Q: The target is the HTH-type transcriptional regulator SarZ from Holospora curviuscula: MSDLLFGFDKPEDSPSVPLWQTTMVRQWQIKRVLEPYDISHAHFVIMATLMWFEAHHYDTTQILIVNWSKLDKMTVSKSLRKLVALGCVNRIEHETDTRAKSVSLTEKGKEMVRTLVPIIEGIDNTFFSKASDKEKKVLPKFWRN
The starting design is a 70-residue minibinder: SFELFIMFQMAFVKLDQLEDLAEEILEKRDDDDGDDDDDDDGEDAIEKLREKAQNLYEMLFEILERFLNQ

The two are predicted to dock like this:
Amino acid sequence: MSDLLFGFDKPEDSPSVPLWQTTMVRQWQIKRVLEPYDISHAHFVIMATLMWFEAHHYDTTQILIVNWSKLDKMTVSKSLRKLVALGCVNRIEHETDTRAKSVSLTEKGKEMVRTLVPIIEGIDNTFFSKASDKEKKVLPKFWRN
Amino acid sequence: SFELFIMFQMAFVKLDQLEDLAEEILEKRDDDDGDDDDDDDGEDAIEKLREKAQNLYEMLFEILERFLNQ
């Protein structure tokens, strides 16, 4: 099944099989880490995006999150609704455009991101250590063929 | 960088969504007679999933290269 998902014709030319297995382990580890906080990986990504926007003084709106994150609009909308309910995010109508709702992290949301980032970085470091430099460089070339 | 870290997480969120879709397709095949797996709808869904996975892995490796060059 993994070979069908990644489009390789030959098993010996399929470096994505070890990567896919490692990706599944990584996603399981992420899910376990996030479970006590009652958030999904998408929720974490949205909060981290908001923190990045605030550090760079962007006007943080729901529309900007969608455009920047490339997550679909429904996922972002549902995620923001849950994050508001958890007390991690504030959502406030924009004074001049009701579609451009302002979104910001609460102190609870900021603390949650600060706690989770180094944990998730640790998981990512394990993921990176399993990939060889040669296999990483070959994969982009292979995809073009 | 924190931007690149976020982009890396976004790629994995997309892969997780594809994994969930793949699991739904496989459960449908297990519940149905094996003959339904030869249906045009099943083949079309698998090809769309394959195309999306290729695009996401391309993005993932581009981000990975940037991450490792820091």
Where do they meet?

A: The binder's first helix lies along a largely helical site, with hydrophobic target residues such as Phe44, Trp52 and Val117 beside the polar Arg26, His41 and Asp124. Its second helix reaches the target's Phe128 and Trp143. All structures and binding changes here come from a model's predictions, not measurements.

Q: Each step edits the working design, the best so far. Is Q9S with F67Y a predicted gain in affinity?

A: No, predicted affinity falls. In the binder, Gln9 hydrogen-bonds to target Arg26, His41 and Asp124, while Phe67 rests against target Phe128. The variant cannot be placed reliably, and this step cannot separate the two edits.

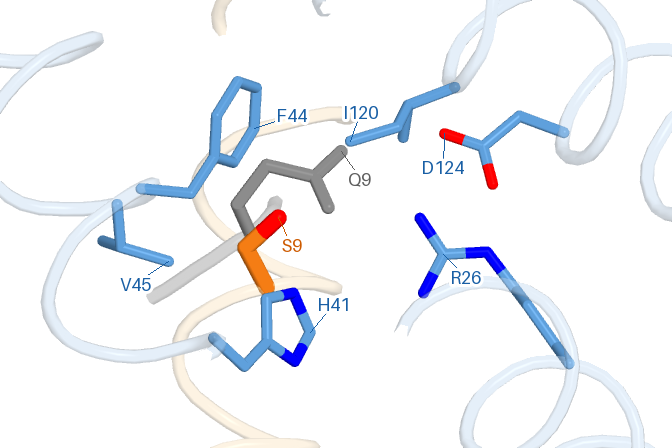
Q9S near Arg26, His41 and Asp124, with the old side chain gray, the new one orange and target residues blue. Throughout, dashed lines are the polar contacts of just the one model drawn; some don't hold up in repeat predictions, and the text doesn't count them.

Q: Categorise Q9S alone: affinity-enhancing, affinity-reducing or affinity-neutral?

A: Affinity-reducing, in the prediction. Again no dependable pose emerges, so this edit is enough to do harm. Serine is probably too short to span the polar partners that glutamine reaches.

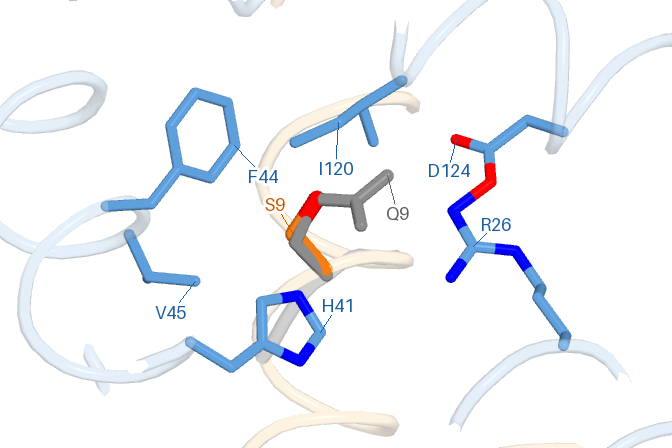
Q9S with target Arg26, His41 and Asp124.

Q: Is the F5M, I6N variant predicted to bind more tightly than the working design?

A: No, less tightly. The binder's Phe5 sits against target Phe44, Val117, Ile120 and Glu121, and its Ile6 against target Ala48 and Trp52. The new pose is uncertain. Losing a ring or putting a polar amide on this greasy surface could each be responsible.

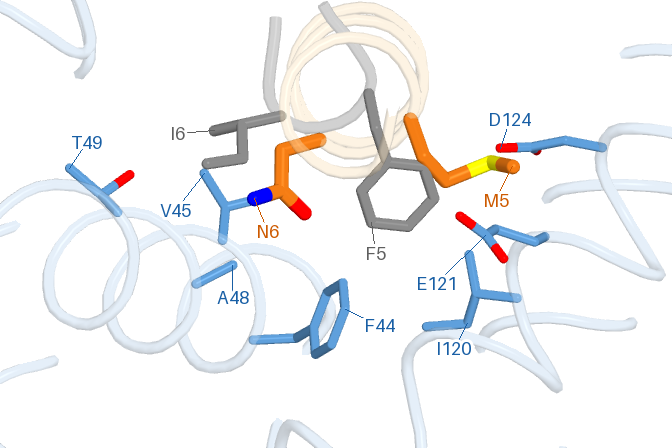
F5M and I6N laid onto the earlier pose, near target Phe44, Ala48 and Ile120.

Q: If we introduce Q9E, should we expect the binder to improve?

A: Yes, a large improvement is expected. Glutamate keeps the hydrogen bond to target His41, turns the one to Arg26 into a salt bridge and touches Ile120. It has glutamine's reach, and the added charge pairing apparently outweighs sitting near the target's negative Asp124. Q9E joins the working design.

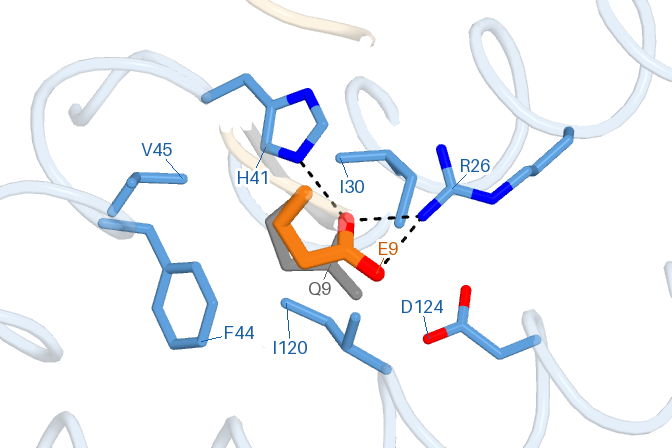
Q9E among target Arg26, His41, Ile120 and Asp124.

Q: Does F5Y with Y57H give a predicted gain in affinity?

A: No, predicted affinity drops sharply, and the model finds no convincing placement. Binder position 5 gains a hydroxyl in mostly hydrophobic surroundings. Histidine replaces binder Tyr57, which contacts target Phe6 and Trp143 and hydrogen-bonds to Thr23. Either edit might be the cause.

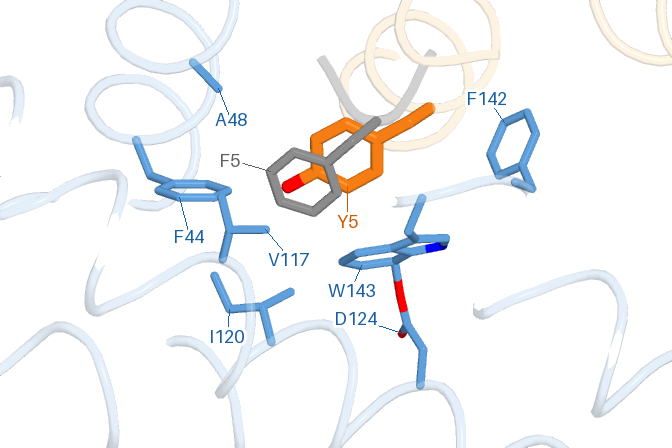
F5Y near target Phe44, Val117 and Ile120.

Q: How would you categorise M10I with E19Q?

A: Affinity-enhancing, by the prediction. Binder Ile10 keeps methionine's contacts with target Val45, Ser69 and Leu71 and adds Trp68, so a compact, branched side chain may fit better. Binder position 19 loses its charge and moves from target Ser2 and Leu5 to Trp20. Neither edit can be credited alone, and both carry forward.

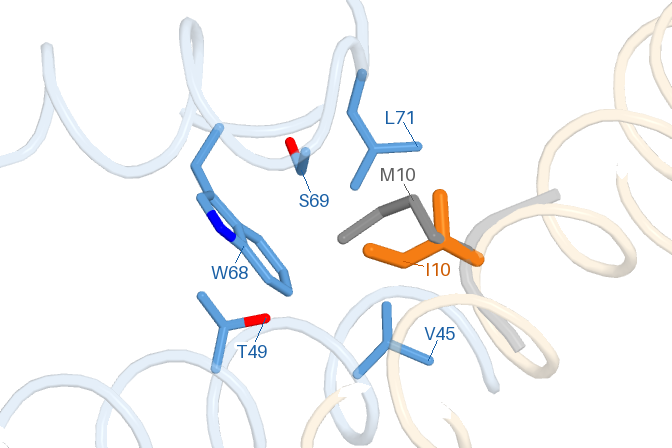
M10I with target Val45, Trp68, Ser69 and Leu71.

Q: Does the L26E, E58A variant bind more tightly in the model?

A: No, about as tightly. Neither binder position has a consistent partner beforehand. Glu26 now touches target Leu4, while Ala58 stays clear, which suggests that both are peripheral. The working design stands.

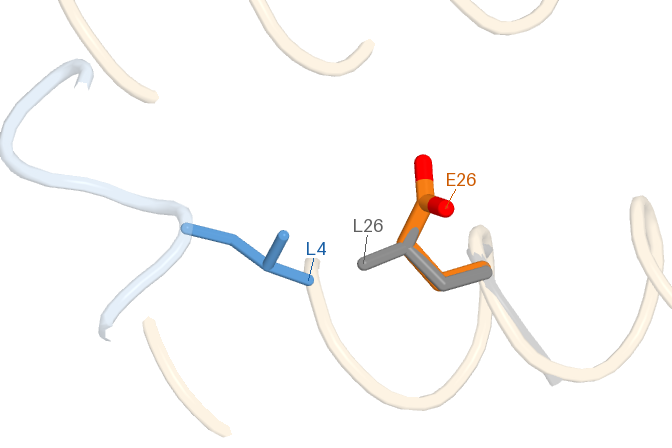
L26E beside target Leu4, with the old binder laid onto the new pose.

Q: Should we expect an improvement from E23M?

A: No, expect no meaningful change. Binder Glu23 has no lasting contact, and methionine reaches target Leu4. That leucine lies in a loop at the start of the chain, which may be too mobile to reward the extra hydrophobic contact.

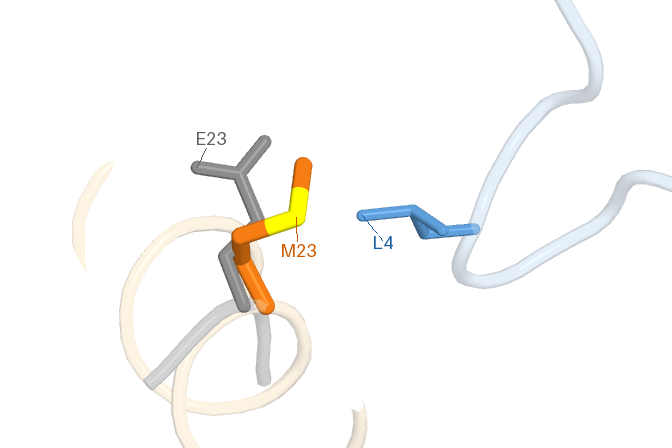
E23M beside target Leu4.

Q: Is L26E alone a predicted gain-of-affinity edit?

A: No, predicted affinity is essentially unchanged. Glutamate again meets target Leu4, where the binder's leucine has no regular partner, but its charge finds nothing to pair with. The edit is left behind.

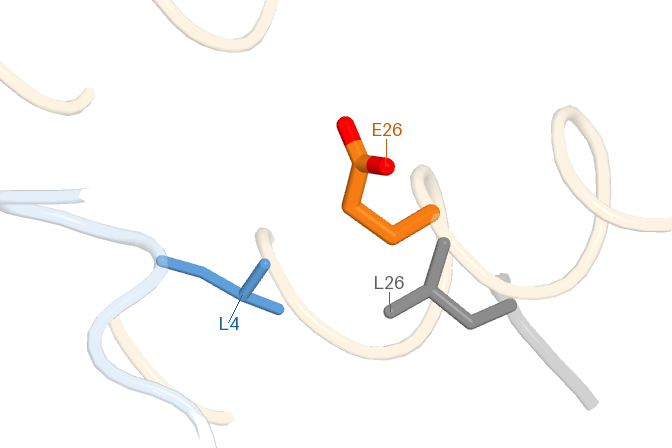
L26E beside target Leu4.

Q: Which category fits F12Y with L49M?

A: Affinity-reducing, as modelled. Binder Phe12 lies against target Thr23, Arg26, Gln27 and Phe127. Tyrosine keeps the first three but loses Phe127, and the binder's Phe8 loses target Phe127 and Phe128. Position 49 makes no stable contact either way, so the added hydroxyl is the likelier cause, though it is not isolated.

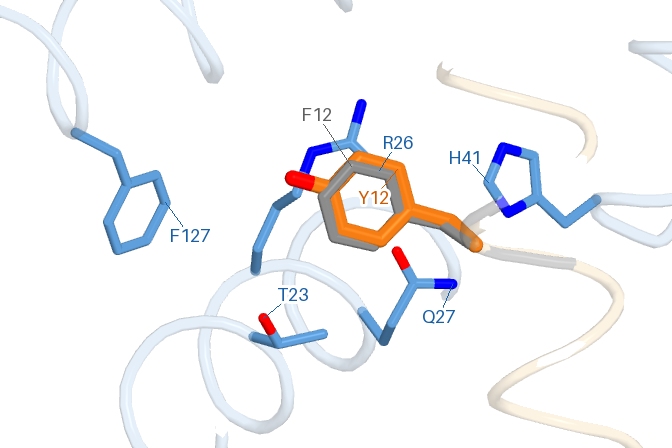
F12Y with target Thr23, Arg26, Gln27 and Phe127.

Q: Is the F5N, F12E variant predicted to bind more tightly?

A: No, far less tightly, and its pose is unreliable. The binder gives up one ring against target Phe44 and Val117 and another against Thr23 and Phe127. Smaller polar or charged groups presumably cannot replace that packing, though their separate costs are unknown.

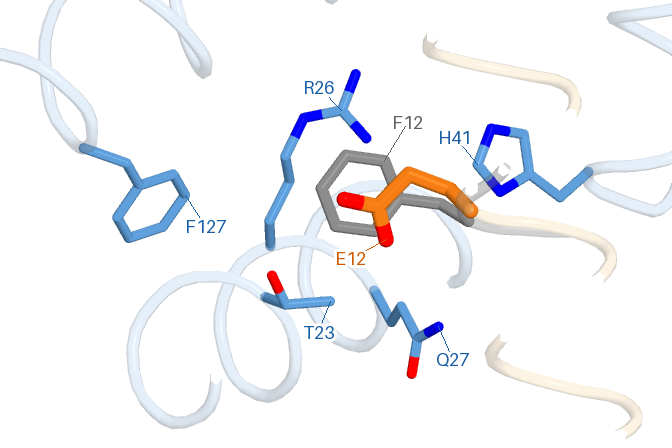
F12E near target Thr23, Arg26 and Phe127.

Q: If we introduce L26E with E43R, should we expect improvement?

A: No, expect much the same binding. Binder Glu26 picks up target Leu4 as before. Position 43, on the second helix, has no steady partner with either charge, which probably explains why the reversal matters little.

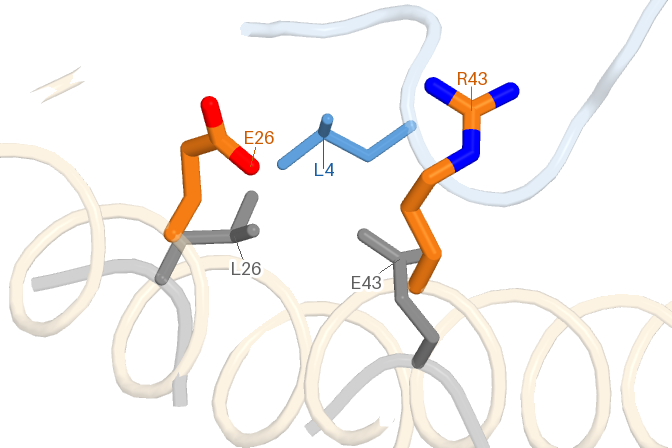
The L26E, E43R variant beside target Leu4.

Q: Is F5D with Q54Y a predicted gain in affinity?

A: No, it is a large predicted loss. Binder Asp5 gives up the ring's packing and puts a negative charge near target Glu121. Binder Tyr54 reaches target Phe6 and Phe8, where glutamine has no firm contact, but the pose shifts. Lost packing and repulsion at position 5 are plausible causes, unproven in this pair.

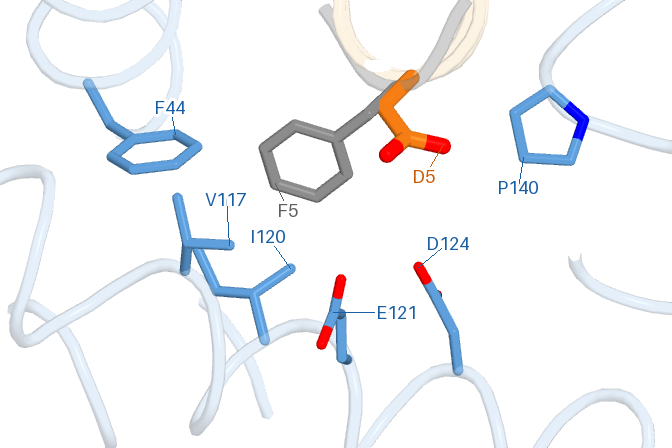
F5D with target Phe44, Val117, Ile120 and Glu121.

Q: How do you categorise V13Y with R50L?

A: Affinity-reducing, according to the model. Binder Val13 fits against target His41, Ala42 and Val45, whereas tyrosine keeps only Ala42 and adds Leu71. Binder position 50 goes from grazing target Leu4 to contacting Phe6. The binder moves, and its Phe8 loses target Asp124 and Phe127. Tyrosine may be too bulky here, but R50L could contribute.

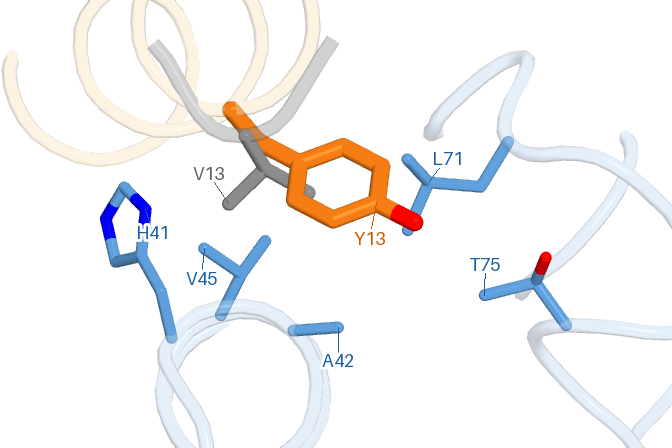
V13Y with target His41, Ala42, Val45 and Leu71.

Q: Does the F5L, E9D variant bind more tightly in the prediction?

A: No, less tightly. Binder Asp9 preserves the salt bridge to target Arg26 and the hydrogen bond to His41. Binder Leu5 retains target Phe44 and Glu121 but loses Val117 and Ile120. That points to an underfilled pocket, although the shorter acid may also cost something.

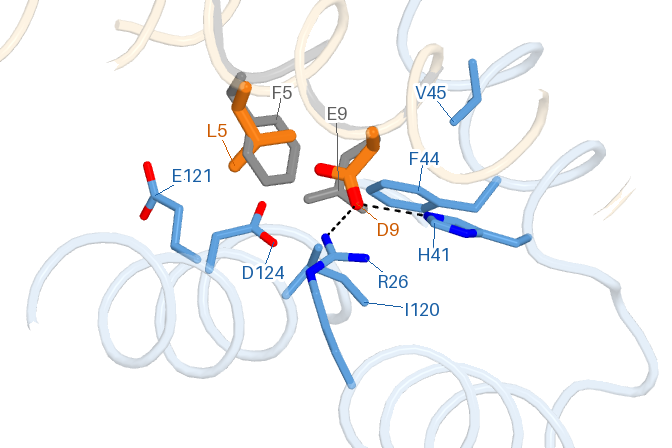
E9D and F5L with target Arg26, His41, Phe44 and Ile120.

Q: Should we expect K14Y with L68N to improve the binder?

A: No, expect a decline. Binder Lys14 hydrogen-bonds to the backbone of target Ser69 and Lys70, and tyrosine keeps only the Lys70 bond. Binder position 68 loses its faint contact with target Lys136. The pose also shifts, taking binder Phe8 off target Asp124, Phe127 and Phe128. Which edit drives this is unclear.

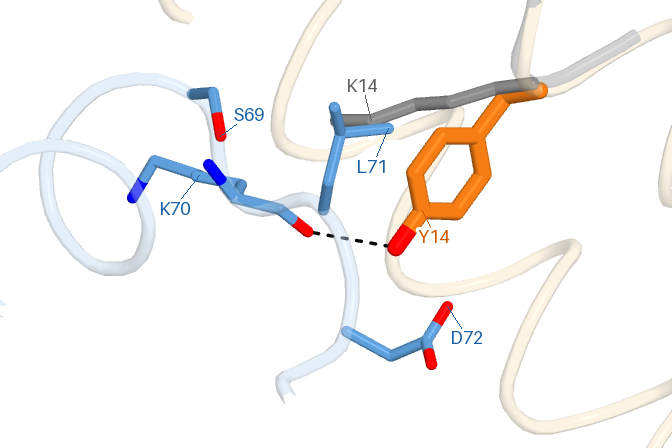
K14Y beside target Ser69, Lys70 and Leu71.

Q: Is Q54E with E62D a predicted gain in affinity?

A: Yes, predicted affinity improves. Binder Glu54 rests against target Trp143, which Gln54 no longer holds steadily, while position 62 stays off the target. Elsewhere, binder Gln19 gains hydrogen bonds to the backbone of target Asp3 and Leu5. These contacts may help, but do not explain why the two edits bring them about. Both enter the working design.

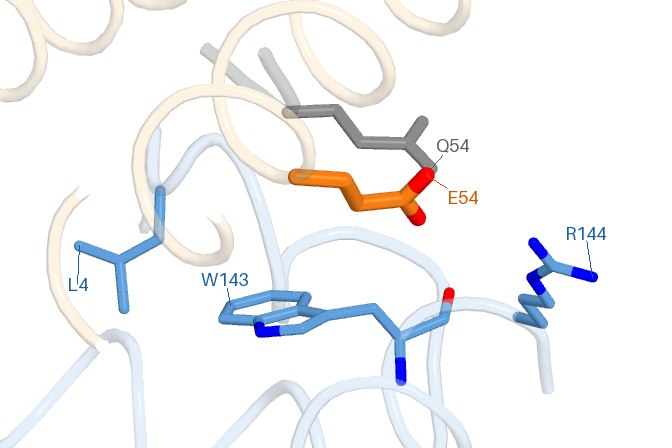
Q54E with target Leu4, Trp143 and Arg144.

Q: Which category fits V13Y with Q19R?

A: Strongly affinity-reducing, in the prediction. Binder Arg19 touches target Trp20 and Met24 but loses glutamine's hydrogen bonds to Trp20 and the backbone of Asp3 and Leu5. Binder Tyr13 trades target Val45 for Leu71. The pose shifts, as in the earlier V13Y step, so crowding at position 13 may add to the cost of the lost bonds.

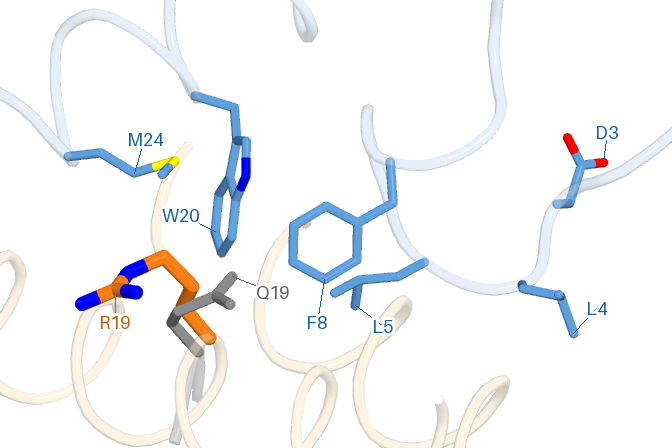
Q19R with target Asp3, Leu5, Trp20 and Met24.

Q: Is the D20Q, R50L variant predicted to bind more tightly?

A: No, far less tightly. In this working design, binder Arg50 forms a salt bridge with target Asp9, hydrogen-bonds to the Leu5 backbone and lies against Leu5 and Phe6, despite the nearby positive Lys10. Leucine only brushes Leu5 and Phe6. Binder position 20 has no regular contact before or after, so losing arginine's grip is the likelier explanation.

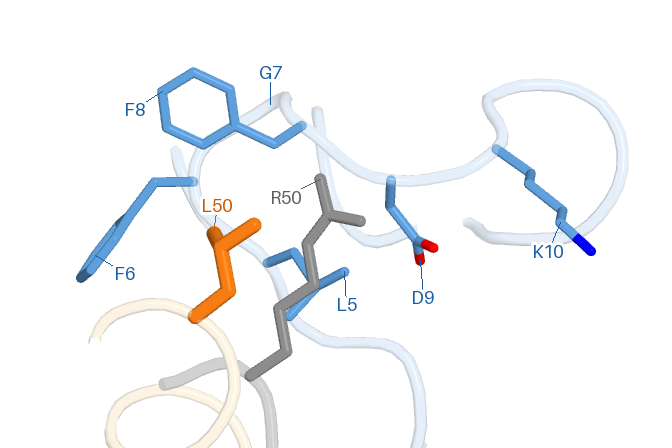
R50L with target Leu5, Phe6, Asp9 and Lys10.

Q: Which design is best overall?

A: The one carrying Q9E, M10I, E19Q, Q54E and E62D, with a confidently modelled interface and far better predicted binding than the start: SFELFIMFEIAFVKLDQLQDLAEEILEKRDDDDGDDDDDDDGEDAIEKLREKAENLYEMLFDILERFLNQ

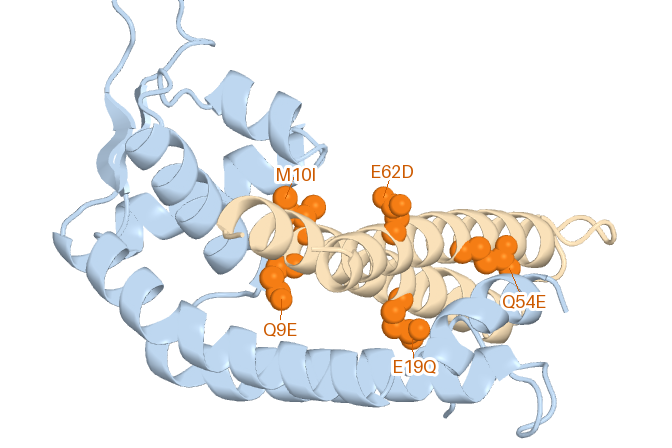
The final complex, target pale blue and binder pale orange, with side chains that differ from the start as orange spheres.

Q: What does this target want from a binder?

A: The predictions favor glutamate at binder position 9, long enough to reach target Arg26 and His41 and charged to pair with the arginine. This is the only gain traced to a single edit.

Around it they favor close hydrophobic packing: binder Phe5 against target Phe44, Val117 and Ile120, Phe8 and Phe12 against target Phe127, and Ile6 and Ile10 against target Trp68. A small valine at binder position 13 suits target Ala42 and Val45.

Further out, they favor binder Lys14 bonding to the target's Lys70 backbone, Gln19 and Arg50 holding the target's N-terminal loop, and Glu54 and Tyr57 against target Trp143. Most of these preferences rest on paired edits or contacts alone, so they are less certain.

They disfavor serine at binder position 9, smaller or more polar replacements for the rings at 5 and 12, tyrosine at 13, and giving up the polar bonds at 19 and 50. The edits tried at 23, 26, 43 and 58 make little predicted difference, so simply adding a contact at the rim is not enough.